Antibody mutations against a bacterial carrier domain-containing protein

The target is a bacterial carrier domain-containing protein (its residues carry no prefix): MGADDRELAAMILGFLRNELALDVAQIGEHSALVTTGILDSAGLVRLAALLERRLRIRIPDRDINAENFDTIRRIQTYVKHRAPG

The starting antibody Fv (heavy chain H:, light chain L:, each numbered sequentially) is: VH: QVQLVQSGGEVKKPGASVKVSCKASGYTFTSLETSWVRQAPGQGLEWMGWIDLVDGETNYEQKFQGRVTMTTDTSTGTAYMELRSLTSDDTAVYYCARVQYDFDDDEEIYAIRVWGQGTTVTVSS VL: DIQLTQSPDSLAVSLGERATINCKSSQSLLTSIFKRDALAWYQQKPGQPPKLLIYWASNRASGVPDRFSGSGSGTDFTLTISSLQAEDVAVYYCQQYRSDTWTFGGGTKVDIK

In silico complex, binder last:
């Protein structure tokens, strides 16, 4: 993966490990986060807020859902569409 | 700190294949992929491709597409690189290399931090 | 593909003097999301694997002496050794990781004059 995707993956894994105290060793790009319950609604909102702060982007509340956030790959894709070109 | 230990040097005839192993200290979240880089005698570093350690996704440099296969054995923490249809131009030291993260550090490293010791492959008739 | 051109191919510098190595990229290495230049520098001594010195163009890796510094942006990058030591005799490589496919520069051999 390119540098942005790699940094996003590390940021998300760091959040899961450091903020939610999870063992992230077996979490890959396609691991389900929302539909498995790893990220509940509070965790999802906190992750979205982290992304907004670190990336200086805006994430509308309607976009904070499993379609966009269920995997690291989905988050990477979502963020790349939100980044100013 | 993760260490990468590679299989020993090999001598091959043209047309043969070689499979190099690279044992990591495990599948920690400190790495998302393993790269393979080779260096011919007196030459520079040449990136061959990477393999994702968790899901096995690969990306090969175009020069090696169709000749190289990278795999991983998650039960042993070992990555493999197989290069087929060898010629004398494939004589080189082959390195495995990993990106390593430190989640407790504010500055995460996304370049190659950890290198194996290298495996010398000699292709001669 | 992103091509990297290093210059010079080799240089000889007196002990304690400044060594300067350039790396030019065929495309900007500035990333779209994190707005950082995805360029690294490696040191390789004879018979050893490469060792990471600099990442994100200017960040020193842990344990790297502060006489090593990286600078530049976009397409033009520089590695500087402010006061060359005997242990700095090596070949130095730049590397881009902006894209999915990585590229190394051709290398610069540094010797003591």
């Amino acid at each position: 993966m390119g540098a942005d995707d790699r940094e996003l993956a590390a940021m998300i894994l760091g959040f899961l490990r450091n903020e939610l105290a999870l063992d992230v060793a077996q979490i890959g790009e396609h691991s389900a986060l929302v539909t498995t319950g790893i990220l509940d609604s509070a965790g999802l909102v906190r992750l979205a807020a982290l992304l907004e702060r670190r990336l200086r982007i805006r994430i509308p509340d309607r976009d904070i859902n499993a379609e966009n956030f269920d995997t690291i790959r989905r988050i990477q894709t979502y963020v790349k569409h939100r980044a100013p070109g | 700190q993760v260490q990468l230990v590679q299989s020993g040097g090999e001598v091959k005839k043209p047309g043969a294949s070689v499979k190099v192993s690279c044992k990591a200290s495990g599948y920690t979240f400190t790495s998302l992929e393993t790269s393979w880089v080779r260096q011919a005698p007196g030459q520079g570093l040449e990136w061959m491709g990477w393999i994702d350690l968790v899901d096995g996704e690969t990306n090969y440099e175009q020069k090696f597409q169709g000749r190289v296969t990278m795999t991983t054995d998650t039960s042993t923490g070992t990555a493999y690189m197989e290069l087929r249809s060898l010629t004398s131009d494939d004589t080189a030291v082959y390195y495995c290399a990993r990106v390593q993260y430190d989640f407790d550090d504010d500055e995460e490293i996304y370049a190659i931090r950890v290198w194996g010791q290298g495996t010398t492959v000699t292709v001669s008739s | 593909d992103i091509q990297l051109t290093q210059s010079p191919d080799s240089l000889a510098v007196s002990l304690g003097e400044r060594a300067t190595i350039n790396c030019k990229s065929s495309q900007s290495l500035l990333t779209s999301i994190f707005k950082r230049d995805a360029l690294a520098w490696y040191q390789q001594k004879p018979g050893q694997p490469p060792k990471l010195l600099i990442y994100w163009a200017s960040n020193r890796a842990s344990g790297v002496p502060d006489r090593f510094s990286g600078s530049g942006s976009g397409t033009d990058f520089t590695l500087t050794i402010s006061s060359l030591q005997a242990e700095d005799v090596a070949v130095y490589y730049c590397q881009q990781y902006r894209s999915d496919t990585w590229t190394f520069g051709g290398g610069t051999k540094v010797d003591i004059k």

All structures and binding effects described here are computed predictions, and none is measured experimentally.

Variant 1. Q: What does H:D104N + L:T31K + L:S32F + L:D100E do to the starting design, the first template? A: The variant ranks far lower. In the template, L:Thr31 and the L:Ser32 backbone hydrogen-bond to target Asp4, H:Asp104 pairs with Arg17, and L:Asp100 meets Met1 and Gly2. The variant cannot be placed reliably on the target, so its contacts are unknown, though larger side chains may crowd Asp4.

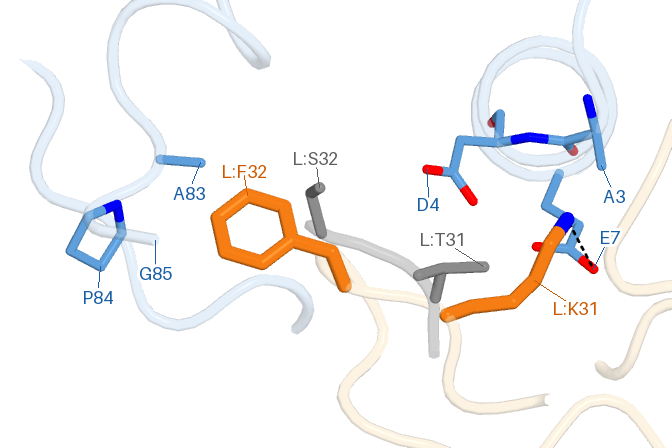
L:T31K + L:S32F near target Asp4 and Glu7, with old side chains gray, new ones orange and target residues blue. These views use one predicted model apiece and draw its polar contacts as dashes; the text goes by what most predictions agree on, which may be fewer bonds.

Variant 2. Q: How does H:Y110V + L:I33L fare? A: It ranks higher and becomes the template. H:Val110 gives up the tyrosine's contacts with target Glu7 and Ala10. L:Leu33 keeps the backbone hydrogen bond to Asp4 and the packing against Leu55 and Val79, while trading Lys80 for Leu8. Leucine may fit this hydrophobic patch better, although neither mutation is tested alone.

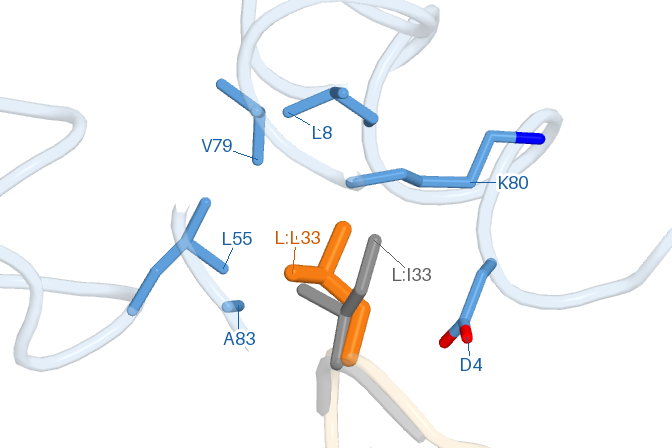
L:I33L among target Asp4, Leu8, Leu55 and Val79.

Variant 3. Q: What follows from H:W50Y + H:E107Q? A: The pair is predicted to be neutral and is not kept. H:Tyr50 hydrogen-bonds to the backbone of target Met1, which tryptophan only grazes, while H:107 has no stable contact either way. A bond to a potentially mobile chain end may be worth little.

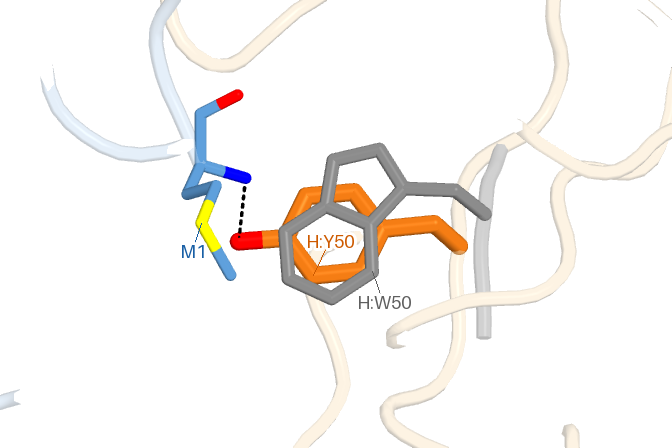
H:W50Y beside target Met1.

Variant 4. Q: What is the effect of H:D55N + L:F34K? A: The variant is predicted to bind far more weakly. L:Phe34 lies against target Asp4, Glu7, Leu8, Met11 and Leu55, whereas lysine retains only Glu7, and the antibody shifts position. H:Asn55 gains a hydrogen bond to His30, but losing the ring's hydrophobic contacts probably outweighs it.

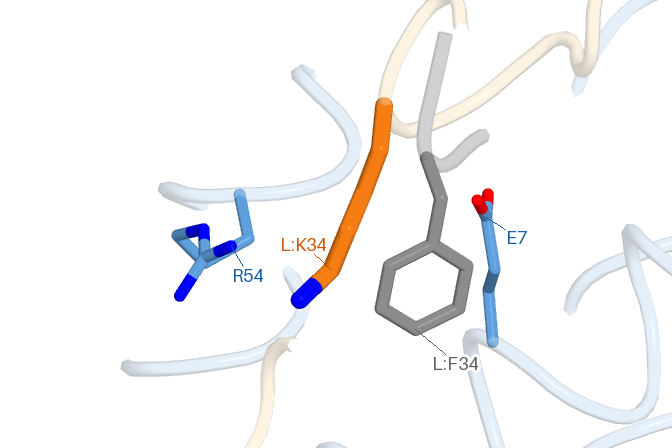
L:F34K near target Glu7 and Arg54, with the old binder overlaid on the new pose.

Variant 5. Q: Where does H:I109Y + L:S32N rank? A: It ranks about level with the template, which stays. H:Tyr109 gains a backbone hydrogen bond to target Glu7, while L:Arg36 loses its salt bridge there. L:Asn32 bonds to Asp4 through its backbone just as serine does, which may explain why the swap is tolerated.

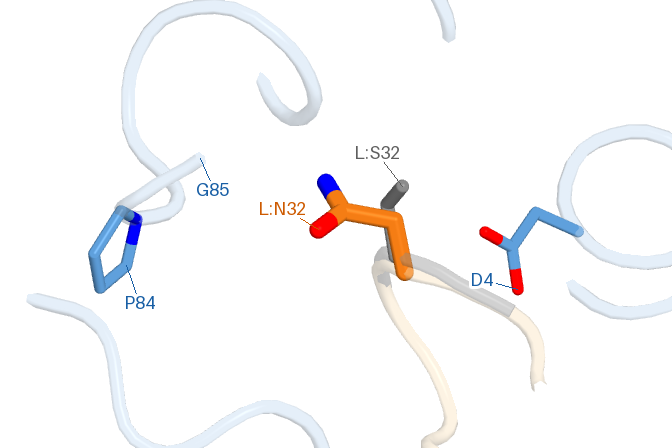
L:S32N with target Asp4, Pro84 and Gly85.

Variant 6. Q: What about H:D104T + L:R98Y? A: Predicted binding is essentially unchanged, and the template stays. H:Thr104 drops the salt bridge to target Arg17, suggesting that this charge pair is dispensable. L:Tyr98 preserves the hydrogen bond to Ala3, which joins two backbones and does not directly involve the side chain.

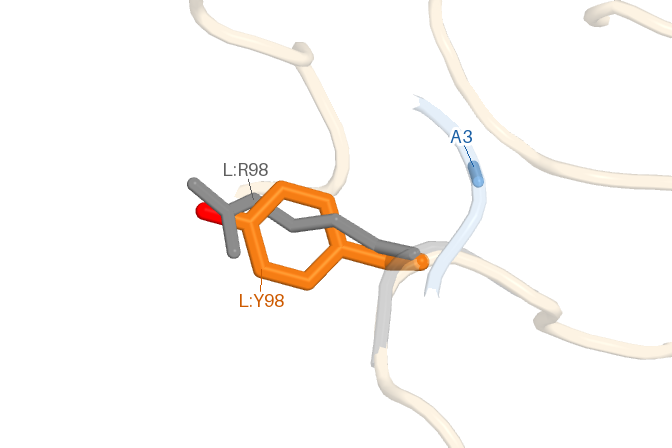
L:R98Y beside target Ala3.

Variant 7. Q: How does H:E33W + L:L33K compare with the template? A: It is predicted to be strongly deleterious. H:Trp33 touches target Arg6 but cannot replace glutamate's salt bridge. L:Lys33 retains Asp4 and Val79 but loses Leu8 and Leu55. Either removing the charge pair or bringing a charge to the hydrophobic patch could be responsible.

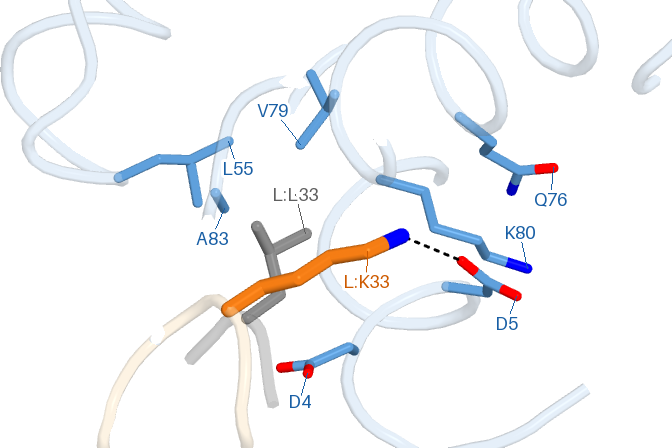
L:L33K near target Asp4, Leu55 and Val79.

Variant 8. Q: What happens with H:F103W + H:I109T? A: The ranking hardly moves, so neither is carried forward. H:Trp103 covers target Ala10, Leu13, Gly14 and Arg17 as phenylalanine does, loses Val24, and exchanges a hydrogen bond to Asn18 for one to the Ala10 backbone. H:Thr109 only brushes Ala10. This helix face seems to accept either aromatic ring.

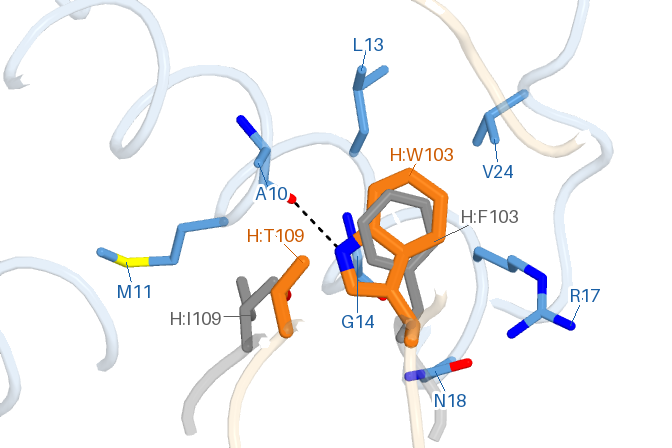
H:F103W + H:I109T along target Ala10, Leu13, Gly14 and Arg17.

Variant 9. Q: What is predicted for H:D52S + H:D106F + L:F34Y + L:D100T? A: The combination ranks lower. H:Ser52 removes a negative charge near target Glu29, H:Phe106 gains contacts with Gly14, Phe15, Asn18 and Glu19, and L:Thr100 still meets Met1. However, L:Tyr34 loses Met11. Its hydroxyl may suit that nonpolar surface poorly, though the cause is not isolated.

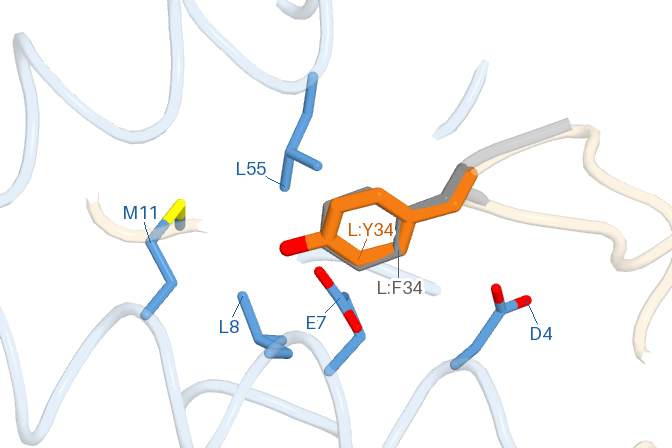
L:F34Y among target Leu8, Met11 and Leu55.

Variant 10. Q: How does H:E107V + L:T31Y + L:L33V + L:F34R turn out? A: It ranks far below the template. No dependable binding geometry emerges, leaving only the old contacts as a guide. L:Leu33 and L:Phe34 both cover target Leu8 and Leu55, so shortening one and charging the other plausibly spoils that fit. L:Thr31, a partner of Asp4, is also replaced.

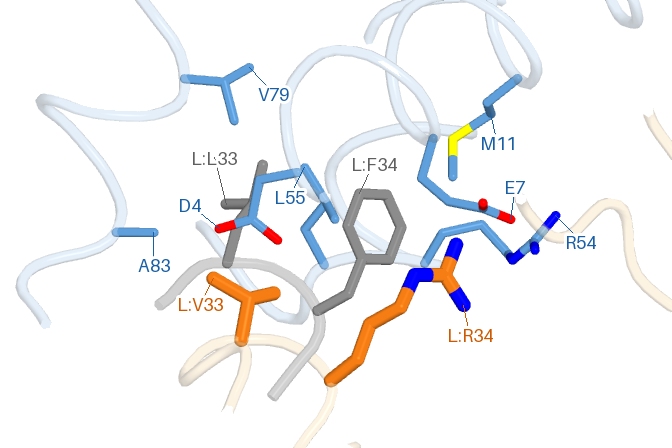
L:L33V + L:F34R overlaid on the template's pose, near target Asp4, Met11 and Leu55.

Variant 11. Q: What does H:W50F + H:D104Y + L:R36S + L:Y97K do? A: Much weaker binding is predicted. L:Lys97 loses tyrosine's packing and backbone hydrogen bond with target Ala3, bonding to Arg6 instead, and L:Phe34 loses Met11. The salt bridges to Arg17 and Glu7 also vanish. Each of those disappears in a neutral variant too, so the Ala3 and Met11 losses are likelier causes, although effects may accumulate.

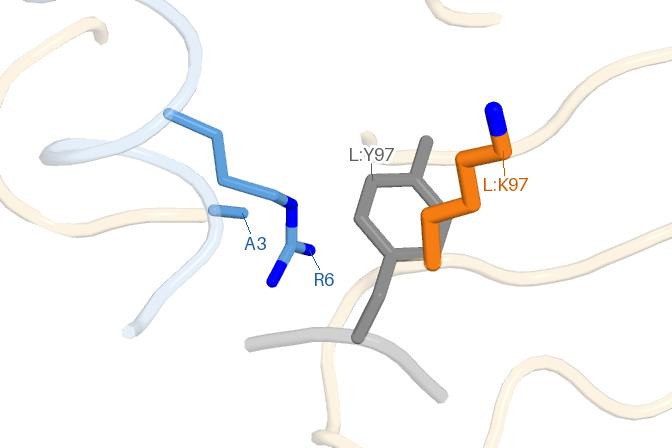
L:Y97K with target Ala3 and Arg6.

Variant 12. Q: Where does H:Y101V + L:L33R + L:Y97F + L:R98N stand? A: This set ranks far lower. H:Val101 still meets target Ala10 and L:Phe97 holds Ala3, but L:Asn98 loses its backbone bond to Ala3. L:Arg33 hydrogen-bonds to the Val79 backbone while giving up packing against Leu8 and Val79, again suggesting that charge suits this patch poorly.

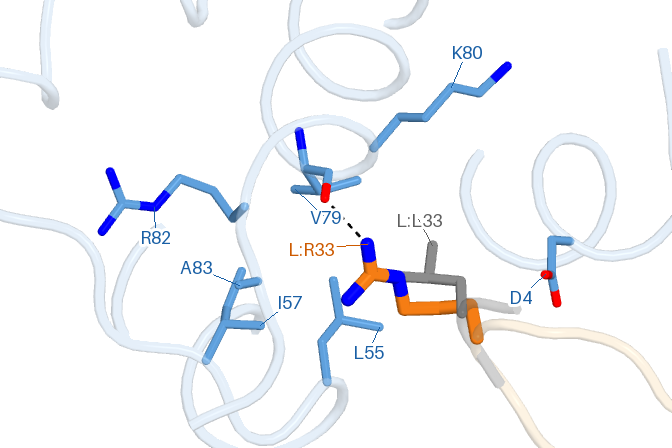
L:L33R near target Asp4, Leu55 and Val79.

Variant 13. Q: What comes of H:E108D + L:W56P? A: The predicted effect is neutral, and the template is retained. H:Asp108 loses a faint contact with target Arg54, and L:Pro56 loses tryptophan's packing against Ala3 and Glu7. H:Ile109 and L:Arg36 now lie against Glu7, which may compensate.

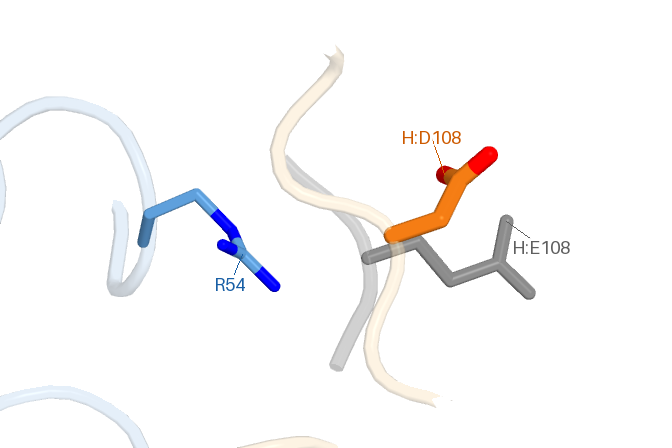
H:E108D beside target Arg54.

Variant 14. Q: How does H:V54L + L:T31H + L:F34K + L:Y97M fare? A: The prediction is strongly deleterious. The replaced residues contact target Ile27 and Gly28, Asp4, the Leu8 patch and Ala3, respectively, but the new complex is too uncertain to interpret. Lysine at L:34 is a plausible contributor, as in variant 4.

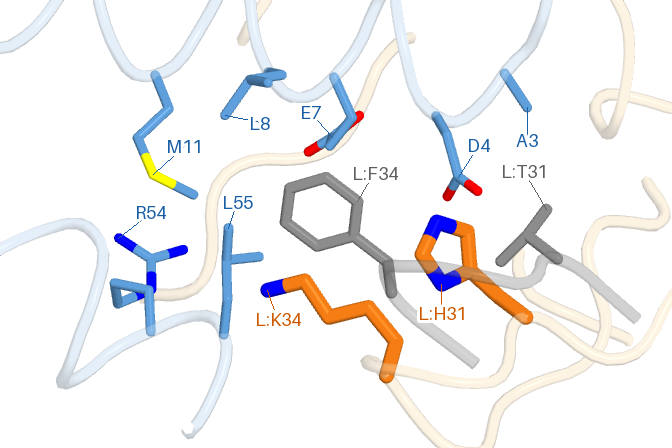
L:F34K + L:T31H overlaid on the template's pose, near target Asp4, Glu7, Leu8 and Met11.

Variant 15. Q: What is the result of L:F34I + L:R36L? A: The variant is predicted to bind more weakly. L:Ile34 keeps target Asp4 and Glu7 but no longer reaches Leu8, Met11 or Leu55, and L:Leu36 cannot form the salt bridge to Glu7. Hydrophobicity alone seems insufficient at L:34, where the ring's reach probably matters.

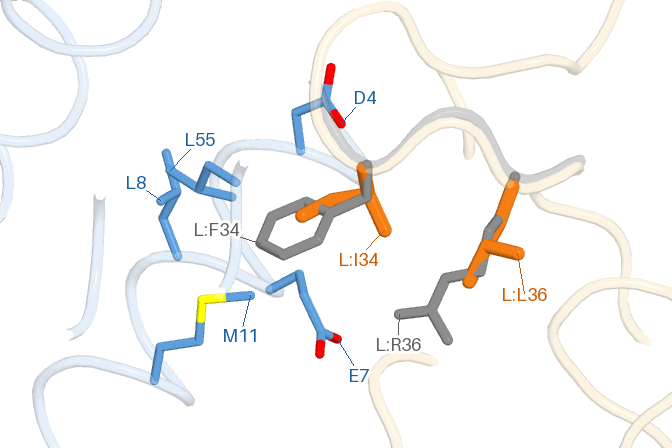
L:F34I + L:R36L with target Glu7, Leu8, Met11 and Leu55.

Variant 16. Q: What about L:A38P + L:R98L? A: The pair ranks lower. L:Pro38 sits against target Ala3, which alanine scarcely reaches, and L:Leu98 keeps the backbone bond to it. These contacts do not explain the decline, though proline might strain the local backbone.

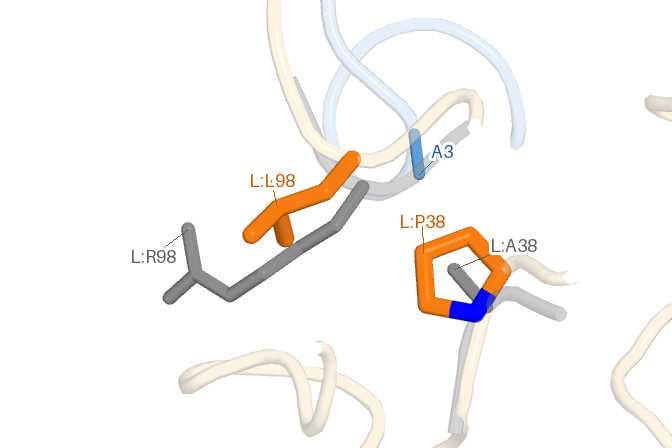
L:R98L + L:A38P around target Ala3.

Variant 17. Q: How does H:E33I + H:W50L + L:L33M + L:D100H compare? A: It ranks much lower. H:Ile33 replaces the salt bridge to target Arg6 with simple packing, H:Leu50 only grazes Arg6, and L:His100 still meets Met1. L:Met33 loses Leu8, and L:Tyr97 lets go of Ala3. As in variant 7, H:Glu33 and L:Leu33 change together, so their contributions cannot be separated.

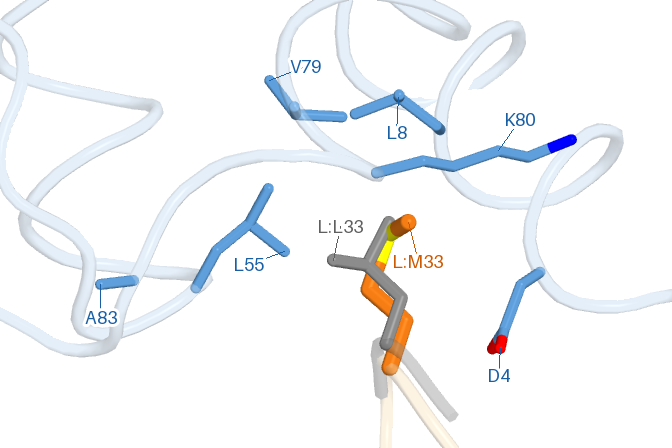
L:L33M among target Asp4, Leu8, Leu55 and Val79.

Variant 18. Q: What happens with H:F29Y + H:V54D + H:D106E + L:W102Y? A: The variant is predicted to bind more tightly and becomes the template. H:Tyr29 gains packing against target Leu13 and Ala25, and H:Asp54 hydrogen-bonds to the Glu29 backbone. Nearby, H:Asp55 bonds to His30 and H:Glu57 pairs with Arg73. L:Tyr102 turns a marginal Arg6 contact into packing and a hydrogen bond, while H:Glu106 merely brushes Arg54. Together the gains appear to outweigh L:Leu33 losing Leu55, but no single mutation can be credited.

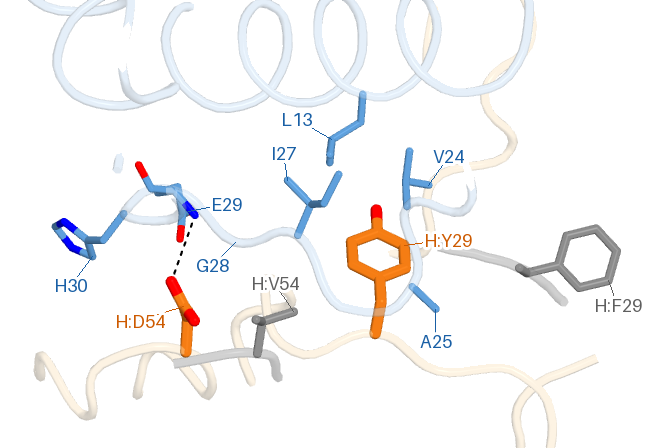
H:V54D + H:F29Y near target Leu13, Ala25, Gly28 and Glu29.

The best design overall carries H:Y110V + L:I33L and H:F29Y + H:V54D + H:D106E + L:W102Y, and ranks higher than the start: VH: QVQLVQSGGEVKKPGASVKVSCKASGYTYTSLETSWVRQAPGQGLEWMGWIDLDDGETNYEQKFQGRVTMTTDTSTGTAYMELRSLTSDDTAVYYCARVQYDFDDEEEIVAIRVWGQGTTVTVSS VL: DIQLTQSPDSLAVSLGERATINCKSSQSLLTSLFKRDALAWYQQKPGQPPKLLIYWASNRASGVPDRFSGSGSGTDFTLTISSLQAEDVAVYYCQQYRSDTYTFGGGTKVDIK

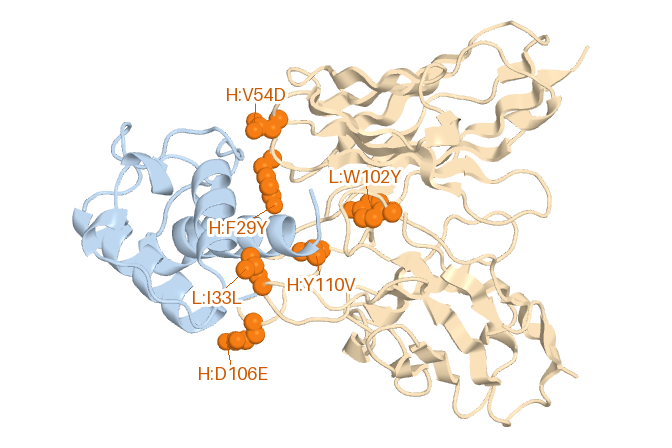
The final complex, with the target pale blue, the binder pale orange and side chains that differ from the start as orange spheres.

For this target, the predictions favor a light-chain loop that hydrogen-bonds to Asp4 through L:Thr31 and the backbone of L:32 to L:34, while covering target Leu8, Met11, Leu55 and Val79 with leucine at L:33 and phenylalanine at L:34. They also favor keeping the backbone bonds from L:Tyr97 and L:98 to target Ala3, and meeting target Arg6 with an acid at H:33 and a tyrosine at L:102. An aromatic ring at H:103 suits the helix around target Leu13 and Gly14. Tyrosine at H:29 and acidic side chains at H:54, H:55 and H:57 extend the modelled interface toward target Ala25, Glu29, His30 and Arg73.

The predictions argue against positive charges at L:33 or L:34, smaller or more polar replacements for L:Phe34, and loss of the contacts with target Ala3 or Arg6. H:104, H:109 and L:56 appear more tolerant. Because every variant combines mutations, each of these preferences remains an inference.